# An antibody Fv against a DUF2007 domain

The target was a DUF2007 domain-containing protein from a Flavobacteriales bacterium, and the binder an antibody Fv with a heavy chain (HC) and a light chain (LC). All structures were predicted, and each effect reported here was calculated from them, not measured.

Target sequence: MNANWAIVYFSTSLHKITLVKSLLEGSEIDAIILNKQNSVYPSLNFEVNIELFVHSDNVIKAKHLIKKNQL

Starting design: VH: EVQLVESGGGVVQPGGSLRLSCAVSGFTVSSSSMHWVRQAPGKGLDWVSLIYANTDKTYYADSVKGRFTISRDSSKNSLYLQMNSLRTEDTALYYCAKDLQLKGGQSSGAIDIWGQGTMVTVSS VL: DIQMTQSPSSLSASVGDRVTITCRASQSIYIFLNWYQQKPGKAPKLLIYVADRLQSGVPSRFSGSGSGTDFTLTISSLQPEDFATYYCQQTWSNPFTFGPGTKVDIK

Backbone model:
């Protein structure tokens, strides 16, 4: 099996996810958010991760950028 | 205007070979990932093969792996499918297909442009 | 390989109806699911990609939703030109796989 996508970041904070997405897209890496959080009942979200995906060709570069920026 | 025009289909006996061609216009064949998808008469869509943009990495459905080869020729702006050891189950209309390019030039795996197809019939 | 199923295999509906088609994957494909429309004698047409993104030129009455293994295509108010067969496709991993299709007929 040859996955096309990989999770490179997850957080319960949409703010952090948005920051990482902007960082990656600033380096020409398309980043896709999967947000399963409940906007109607926010108290249910404290353990629900939001996930950020990149294409498998960009995994190493994406993880490097995230680590370099201490995120 | 982007166009994909398939050719090379025909009638062949089991065990035979065919080479399908797809003439690409409106974009450079190497700038997008390209697919072959087939559809047997009255049946659903069956993904066959992919060649990724720029890297030329290739992937195949299990049913055709080892028998079919996807390739492209930038000088002729064309995509090819070499089909060997054909079986009756390979009978289908074969579509040349263009991958929808995401931001940053990455392959989505989705197909935004299709040709009209070329018919391959494998029968004794 | 990831197996895709669709439900129902066919349906009959009237113009103006809300139509819902379901697609299921044999394992999580997260959101990497596309929807296509195909009319007899024609090549398929992309409607939705990455679960819920509407392709350019596709009417807003089409929408997609879902994640993980369960996905839905919705047509909010069926139009005469929407009678077709609809296919889902996973693009999470190679080999990519299509669902078997759902035929939408006029009632």
């Amino acid at each position: 099996m040859n996955a096309n996508w990989a999770i490179v970041y997850f957080s319960t904070s949409l703010h952090k996810i948005t920051l990482v997405k902007s960082l990656l897209e600033g380096s020409e890496i398309d980043a896709i958010i999967l947000n399963k959080q409940n906007s109607v009942y926010p108290s249910l979200n404290f353990e629900v991760n939001i996930e950020l995906f990149v294409h498998s060709d960009n995994v190493i570069k994406a993880k490097h950028l995230i680590k370099k920026n201490q995120l | 205007e982007v166009q994909l025009v398939e050719s090379g289909g025909g009638v062949v006996q089991p065990g035979g070979s065919l080479r399908l061609s797809c003439a690409v216009s409106g974009f450079t064949v190497s700038s997008s990932s390209m697919h072959w998808v087939r559809q047997a008469p009255g049946k659903g869509l069956d993904w066959v093969s992919l060649i990724y943009a720029n890297t030329d990495k290739t992937y195949y459905a299990d049913s055709v792996k080892g028998r079919f080869t996807i390739s492209r020729d930038s000088s002729k702006n064309s995509l090819y499918l070499q089909m060997n050891s054909l079986r009756t189950e390979d009978t289908a209309l074969y579509y040349c297909a263009k991958d929808l390019q995401l931001k940053g030039g990455q392959s989505s795996g989705a197909i935004d442009i299709w040709g009209q197809g070329t018919m391959v019939t494998v029968s004794s | 390989d990831i197996q895709m199923t669709q439900s129902p295999s066919s349906l009959s509906a009237s113009v103006g109806d809300r139509v819902t088609i379901t697609c299921r994957a044999s394992q999580s494909i997260y959101i990497f699911l596309n929807w296509y429309q195909q009319k007899p004698g024609k090549a398929p047409k992309l409607l939705i990609y990455v679960a819920d993104r509407l392709q350019s030129g596709v009417p807003s009455r089409f929408s997609g939703s879902g994640s993980g293994t369960d996905f839905t295509l919705t047509i909010s108010s069926l139009q005469p030109e929407d009678f077709a067969t609809y296919y889902c496709q996973q693009t999470w991993s190679n080999p990519f796989t299509f669902g078997p299709g759902t035929k939408v007929d006029i009632k």

Numbering is sequential along each chain. Binder residues are marked HC or LC; unmarked residues belong to the target.

In the starting design, LC Tyr30, Ile31, Phe32 and Val50 covered a hydrophobic patch formed by Trp5, Ile32, Leu34 and Phe53 on the target's strands. CDR-L3 ran alongside the target's N-terminus, where LC Trp92 and Asn94 made main-chain hydrogen bonds with Asn4 and Asn2. CDR-H2 also reached these two asparagines, while CDR-H3 touched Trp5, Asp30 and His55. Each round was built on, and compared with, the best design so far, called the reference.

## 1. LC Phe32Glu

With LC Phe32Glu, predicted binding was far weaker. The phenylalanine, in CDR-L1, had rested against Trp5 and Phe53, and the variant could not be placed reliably on the target. Replacing a nonpolar ring with a carboxylate, which is costly to strip of water, probably suited these aromatic neighbours badly.

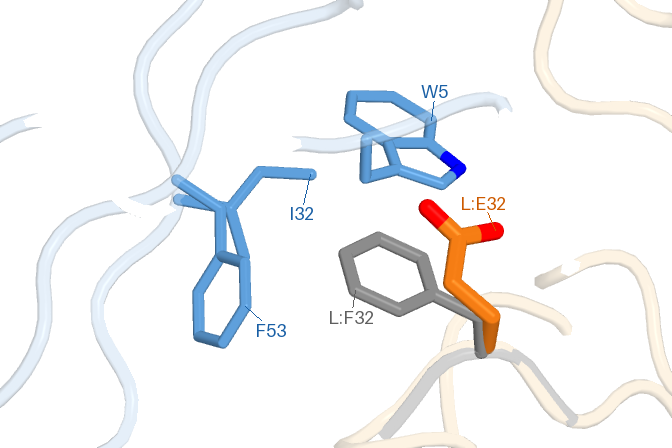
LC Phe32Glu laid onto the earlier pose beside Trp5, Ile32 and Phe53, with the old side chain gray, the new one orange and target residues blue. In every panel, a dashed line is a polar contact in that particular model; the description keeps to bonds found in a majority of the models.

## 2. LC Phe32Arg

LC Phe32Arg was strongly disfavored by the calculation. Again no dependable pose emerged. Arginine can stack on aromatic rings, but here it did not substitute for phenylalanine against Trp5 and Phe53. The failure of both charges suggested a need for nonpolar surface.

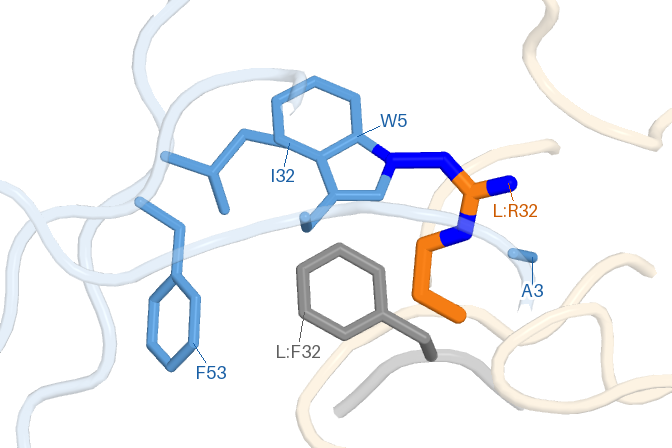
LC Phe32Arg with Ala3, Trp5, Ile32 and Phe53.

## 3. LC Trp92Phe

LC Trp92Phe gave a far better predicted binder and became the reference. The smaller CDR-L3 ring kept the packing on Ala3 and Trp5, and the main-chain bond with Asn4 survived, although contact with Phe53 was lost. Elsewhere, the backbones of HC Gly104, Gly105 and Gln106 gained hydrogen bonds to Asp30. Removing bulk may have let the Fv settle so that CDR-H3 could close on this aspartate.

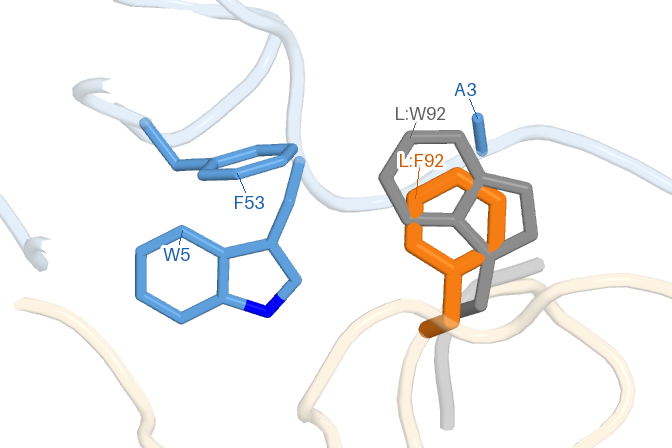
LC Trp92Phe with Ala3, Trp5 and Phe53.

## 4. LC Phe32Tyr

Predicted binding fell sharply with LC Phe32Tyr. In the reference, the phenylalanine lay against Trp5, Ile32 and Phe53; with one hydroxyl added, the model found no convincing arrangement. Aromatic character alone was therefore not enough. The site seemed to have no room, or no partner, for a polar group.

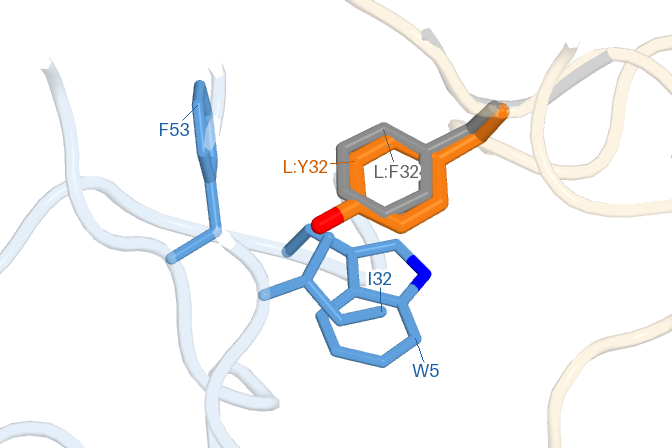
LC Phe32Tyr laid onto the earlier pose near Trp5, Ile32 and Phe53.

## 5. LC Phe92His

LC Phe92His made a poorer predicted binder. Histidine retained the main-chain bond with Asn4, which needs no particular side chain, but lost the packing on Ala3 and Trp5. Its smaller, more polar ring probably covered that nonpolar surface less well.

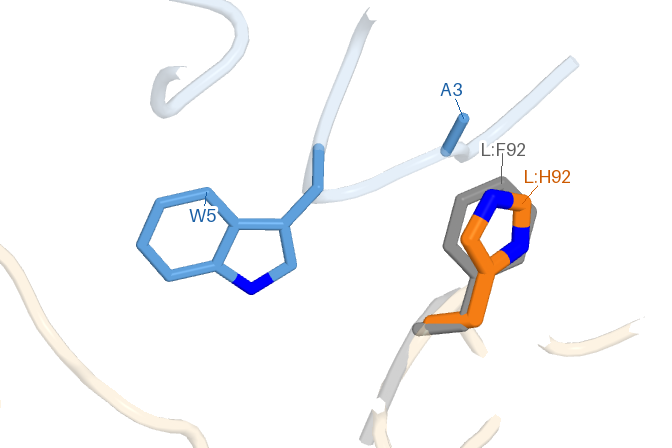
LC Phe92His with Ala3 and Trp5.

## 6. HC Tyr59Ala

HC Tyr59Ala left predicted binding about the same, and the reference stood. The CDR-H2 tyrosine had leaned on Asn2, whereas alanine made no consistent contact. A large ring touching a polar residue near the target's terminus apparently contributed little.

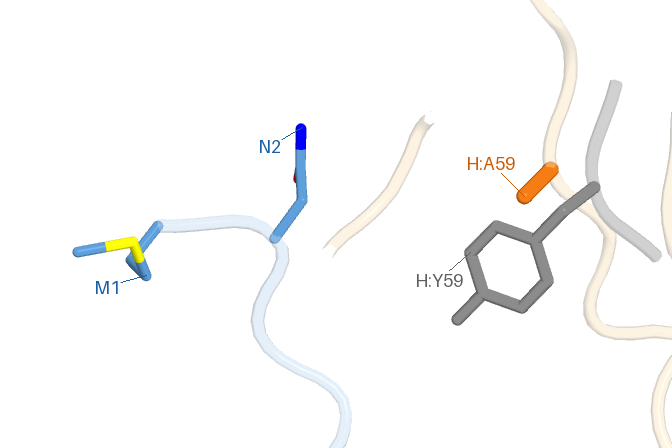
HC Tyr59Ala with Met1 and Asn2.

## 7. HC Tyr52Phe and Leu102Ile, LC Ser93Thr and Asn94Gln

The combination of HC Tyr52Phe and Leu102Ile with LC Ser93Thr and Asn94Gln was heavily disfavored by the calculation. Lacking the hydroxyl, HC Phe52 gave up the hydrogen bond to Asn4 and packed on His55. HC Ile102 kept Trp5 but lost Asp30. LC Thr93 traded packing on Ala3 for hydrogen bonds to the backbone of Asn2 and Ala3, and LC Gln94 preserved the main-chain bond with Asn2.

Although HC Lys103 now touched Asp30, the backbone bonds from HC residues 104 to 106 to that aspartate disappeared. This loss may explain the decline, but no single mutation could be blamed.

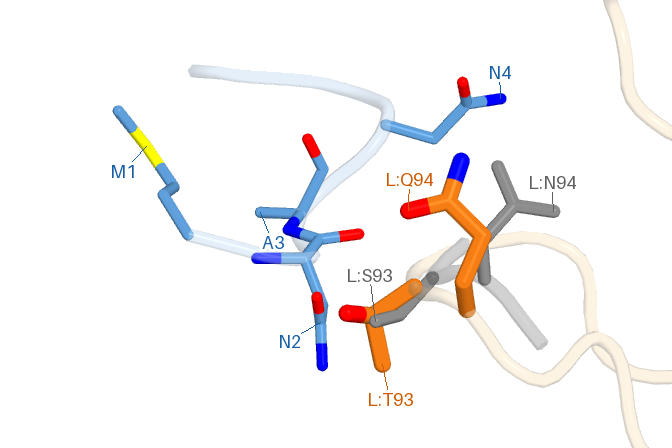
LC Ser93Thr and Asn94Gln with Met1, Asn2, Ala3 and Asn4.

## 8. HC Gly104Ser

Predicted binding was stronger with HC Gly104Ser, which was carried forward. Serine kept the backbone bond to Asp30 and added contact with Glu28 in the same target loop. HC Tyr52 gained packing and a hydrogen bond at His55, while HC Leu102 left Trp5 and the HC Gln106 side chain lost its bond to the Asp30 backbone. A small polar side chain plausibly suited this acidic loop, and may have steadied CDR-H3, since serine is less flexible than glycine.

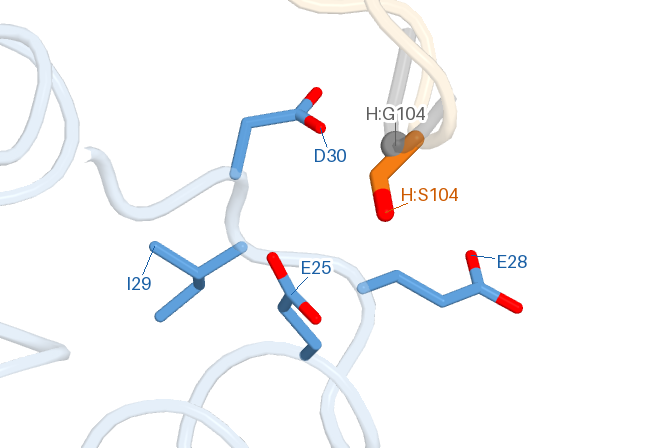
HC Gly104Ser with Glu25, Glu28, Ile29 and Asp30.

## 9. HC Tyr59Lys, Lys103His, Ser104Tyr and Ser108Gly

Together, HC Tyr59Lys, Lys103His, Ser104Tyr and Ser108Gly produced a poorer predicted binder. HC Lys59 hydrogen-bonded to Asn2, and HC His103 and Tyr104 kept their backbone bonds to Asp30, with the tyrosine spreading over Glu25, Glu28, Ile29 and Asp30. HC Gly108 made backbone bonds to Asn4 and Trp5, where serine had only grazed Trp5.

HC Leu102 and Gln106 also gained contacts, but HC Tyr52 lost its hold on Asn4 and His55. With so much gained, the contacts did not clearly account for the result.

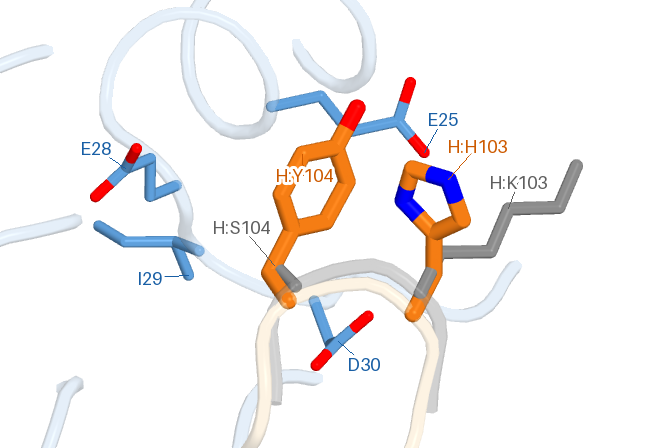
HC Ser104Tyr and Lys103His with Glu25, Glu28, Ile29 and Asp30.

## 10. LC Ile31Pro

The calculation was essentially indifferent to LC Ile31Pro, which was not kept. Isoleucine had touched Ile32 and Leu34, whereas proline reached only Leu34. The neighbouring LC Phe32 picked up contact with target Ile32, perhaps making up the difference.

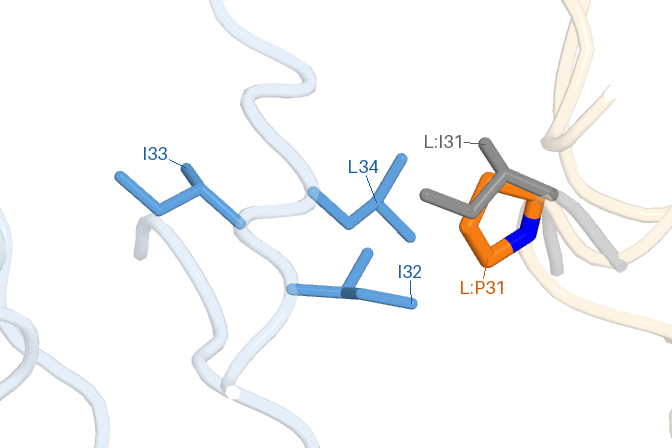
LC Ile31Pro with target Ile32, Ile33 and Leu34.

## 11. HC Lys57Tyr

HC Lys57Tyr yielded a much poorer predicted binder. In the reference, this CDR-H2 lysine formed a salt bridge with target Asp57, which lies in a helix. Tyrosine could not supply the positive charge, and the variant's position on the target became uncertain. The ion pair probably helped anchor the heavy chain, although the ring's bulk may also have interfered.

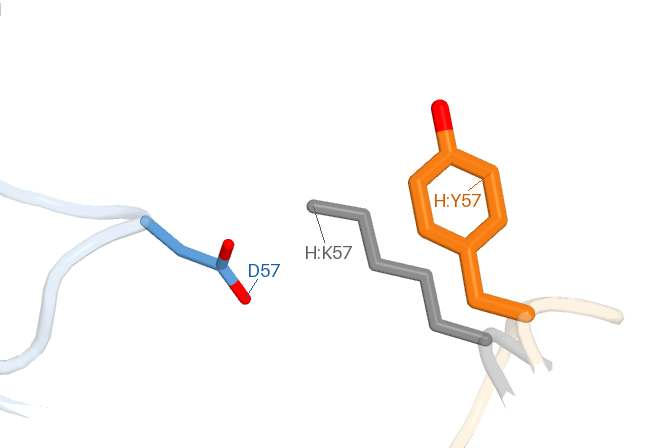
HC Lys57Tyr with target Asp57.

## 12. HC Leu102Ile and Gly105Tyr, LC Phe92Tyr and Ser93Gln

Predicted binding was far weaker when HC Leu102Ile and Gly105Tyr were combined with LC Phe92Tyr and Ser93Gln. HC Ile102 added Trp5 to its contact with Asp30, but HC Tyr105 lost glycine's backbone bond to Asp30 and merely brushed Glu28. LC Tyr92 held Asn4 and Trp5 but released Ala3, and LC Gln93 exchanged packing on Met1 for faint contacts with Asn2, Ala3 and Asn4.

HC Gln106 gained a bond to the Glu28 backbone, but HC Lys103 lost its bond to Asp30, HC Ser104 left Glu28, and HC Tyr52 no longer bonded to His55. A looser grip on Asp30 was again a plausible cause, though the mutations could not be separated.

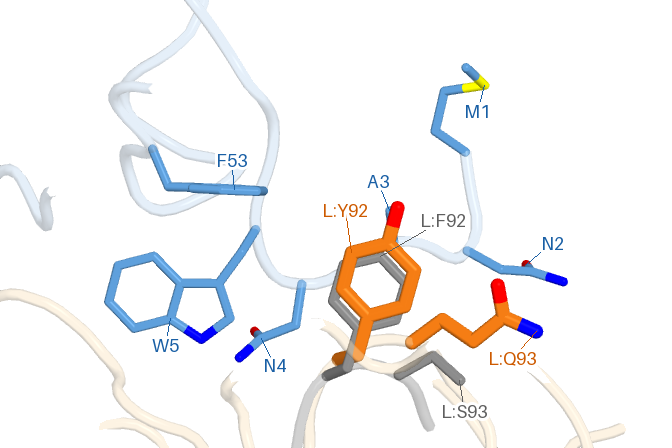
LC Phe92Tyr and Ser93Gln with Met1 to Trp5 and Phe53.

## 13. HC Tyr52Thr and Gln106Thr, LC Thr91Ser and Ser93Tyr

HC Tyr52Thr and Gln106Thr, together with LC Thr91Ser and Ser93Tyr, were favored by the calculation, and all four entered the reference. HC Thr106 kept the packing on Trp5, Asp30 and His55 and the backbone bond to Asp30, while replacing glutamine's bond to Asn58 with a side-chain bond to Asp30. LC Ser91 made a backbone bond to Asn4, which threonine had scarcely touched. LC Tyr93 covered Ala3 as well as Met1, and LC Phe32 and Phe92 gained contact with Ile32 and Phe53, respectively.

HC Thr52 gave up the tyrosine's contacts with Asn4 and His55, so these were dispensable in this setting. Closer engagement of Asp30 and the N-terminus may have outweighed them, but the credit belonged to the set.

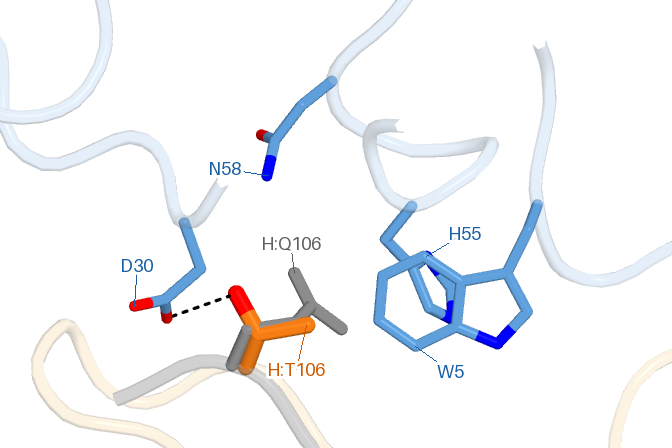
HC Gln106Thr with Trp5, Asp30, His55 and Asn58.

## 14. LC Ile31Met, Phe32Tyr, Phe92Ile and Asn94Ile

A far poorer predicted binder resulted from LC Ile31Met, Phe32Tyr, Phe92Ile and Asn94Ile. No trustworthy pose remained. The original residues had covered the hydrophobic patch and bonded to Asn2 and Asn4, and isoleucine could not reproduce the side-chain bond from LC Asn94 to Asn4. LC Phe32Tyr had been very damaging alone in round 4 and may have sufficed here, leaving the other mutations' effects unknown.

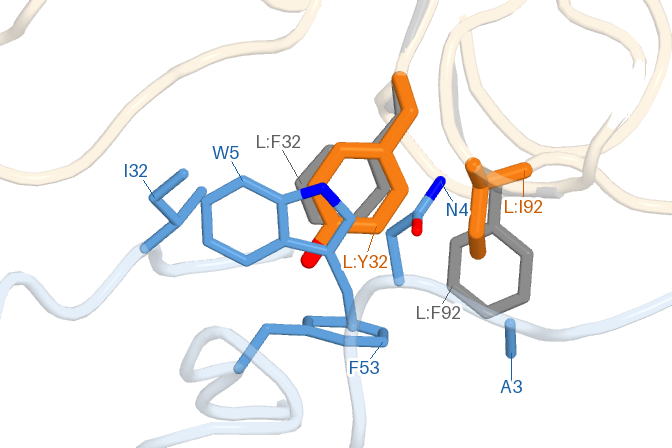
LC Phe32Tyr and Phe92Ile laid onto the earlier pose near Ala3, Asn4, Trp5, Ile32 and Phe53.

## 15. LC Ile31Val

With LC Ile31Val, predicted binding hardly changed, and the reference was retained. Like proline, the shorter valine kept Leu34 and lost Ile32. LC Arg53 came close to the like-charged Lys21, without an evident net penalty. Reaching Ile32 from this position appeared optional.

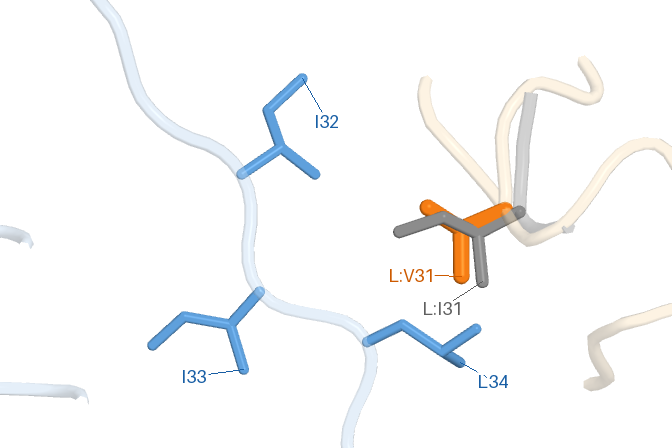
LC Ile31Val with target Ile32, Ile33 and Leu34.

## The final design

The best design came from round 13. It carried HC Tyr52Thr, Gly104Ser and Gln106Thr with LC Thr91Ser, Trp92Phe and Ser93Tyr. Its interface was modelled with confidence, and its predicted binding was far stronger than at the start.

Final design: VH: EVQLVESGGGVVQPGGSLRLSCAVSGFTVSSSSMHWVRQAPGKGLDWVSLITANTDKTYYADSVKGRFTISRDSSKNSLYLQMNSLRTEDTALYYCAKDLQLKSGTSSGAIDIWGQGTMVTVSS VL: DIQMTQSPSSLSASVGDRVTITCRASQSIYIFLNWYQQKPGKAPKLLIYVADRLQSGVPSRFSGSGSGTDFTLTISSLQPEDFATYYCQQSFYNPFTFGPGTKVDIK

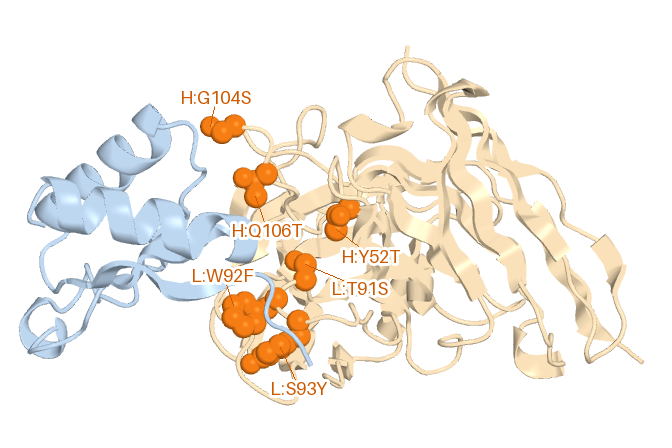
The final complex, with the target pale blue, the binder pale orange and side chains that differ from the start as orange spheres.

## What the target wants from a binder

The predictions favored nonpolar rings on the patch around Trp5 and Phe53. Phenylalanine was preferred at LC 32 over tyrosine or either charge, and at LC 92 over tryptophan or histidine. Beside these rings, they favored CDR-L3 main-chain bonds with Asn2 and Asn4, with LC Tyr93 covering Met1 and Ala3 in the best design.

On the acidic side, they favored a lysine at HC 57 to pair with Asp57, and a CDR-H3 whose backbone at HC 103 to 106 bonded to Asp30. Small residues served there: serine at HC 104, glycine at HC 105 and, as part of a set, threonine at HC 106. LC 31 tolerated smaller nonpolar residues, and HC 59 did not need its ring.

The changes to avoid, by these predictions, were polar groups at LC 32, loss of the lysine facing Asp57, and combinations that loosened the hold on Asp30.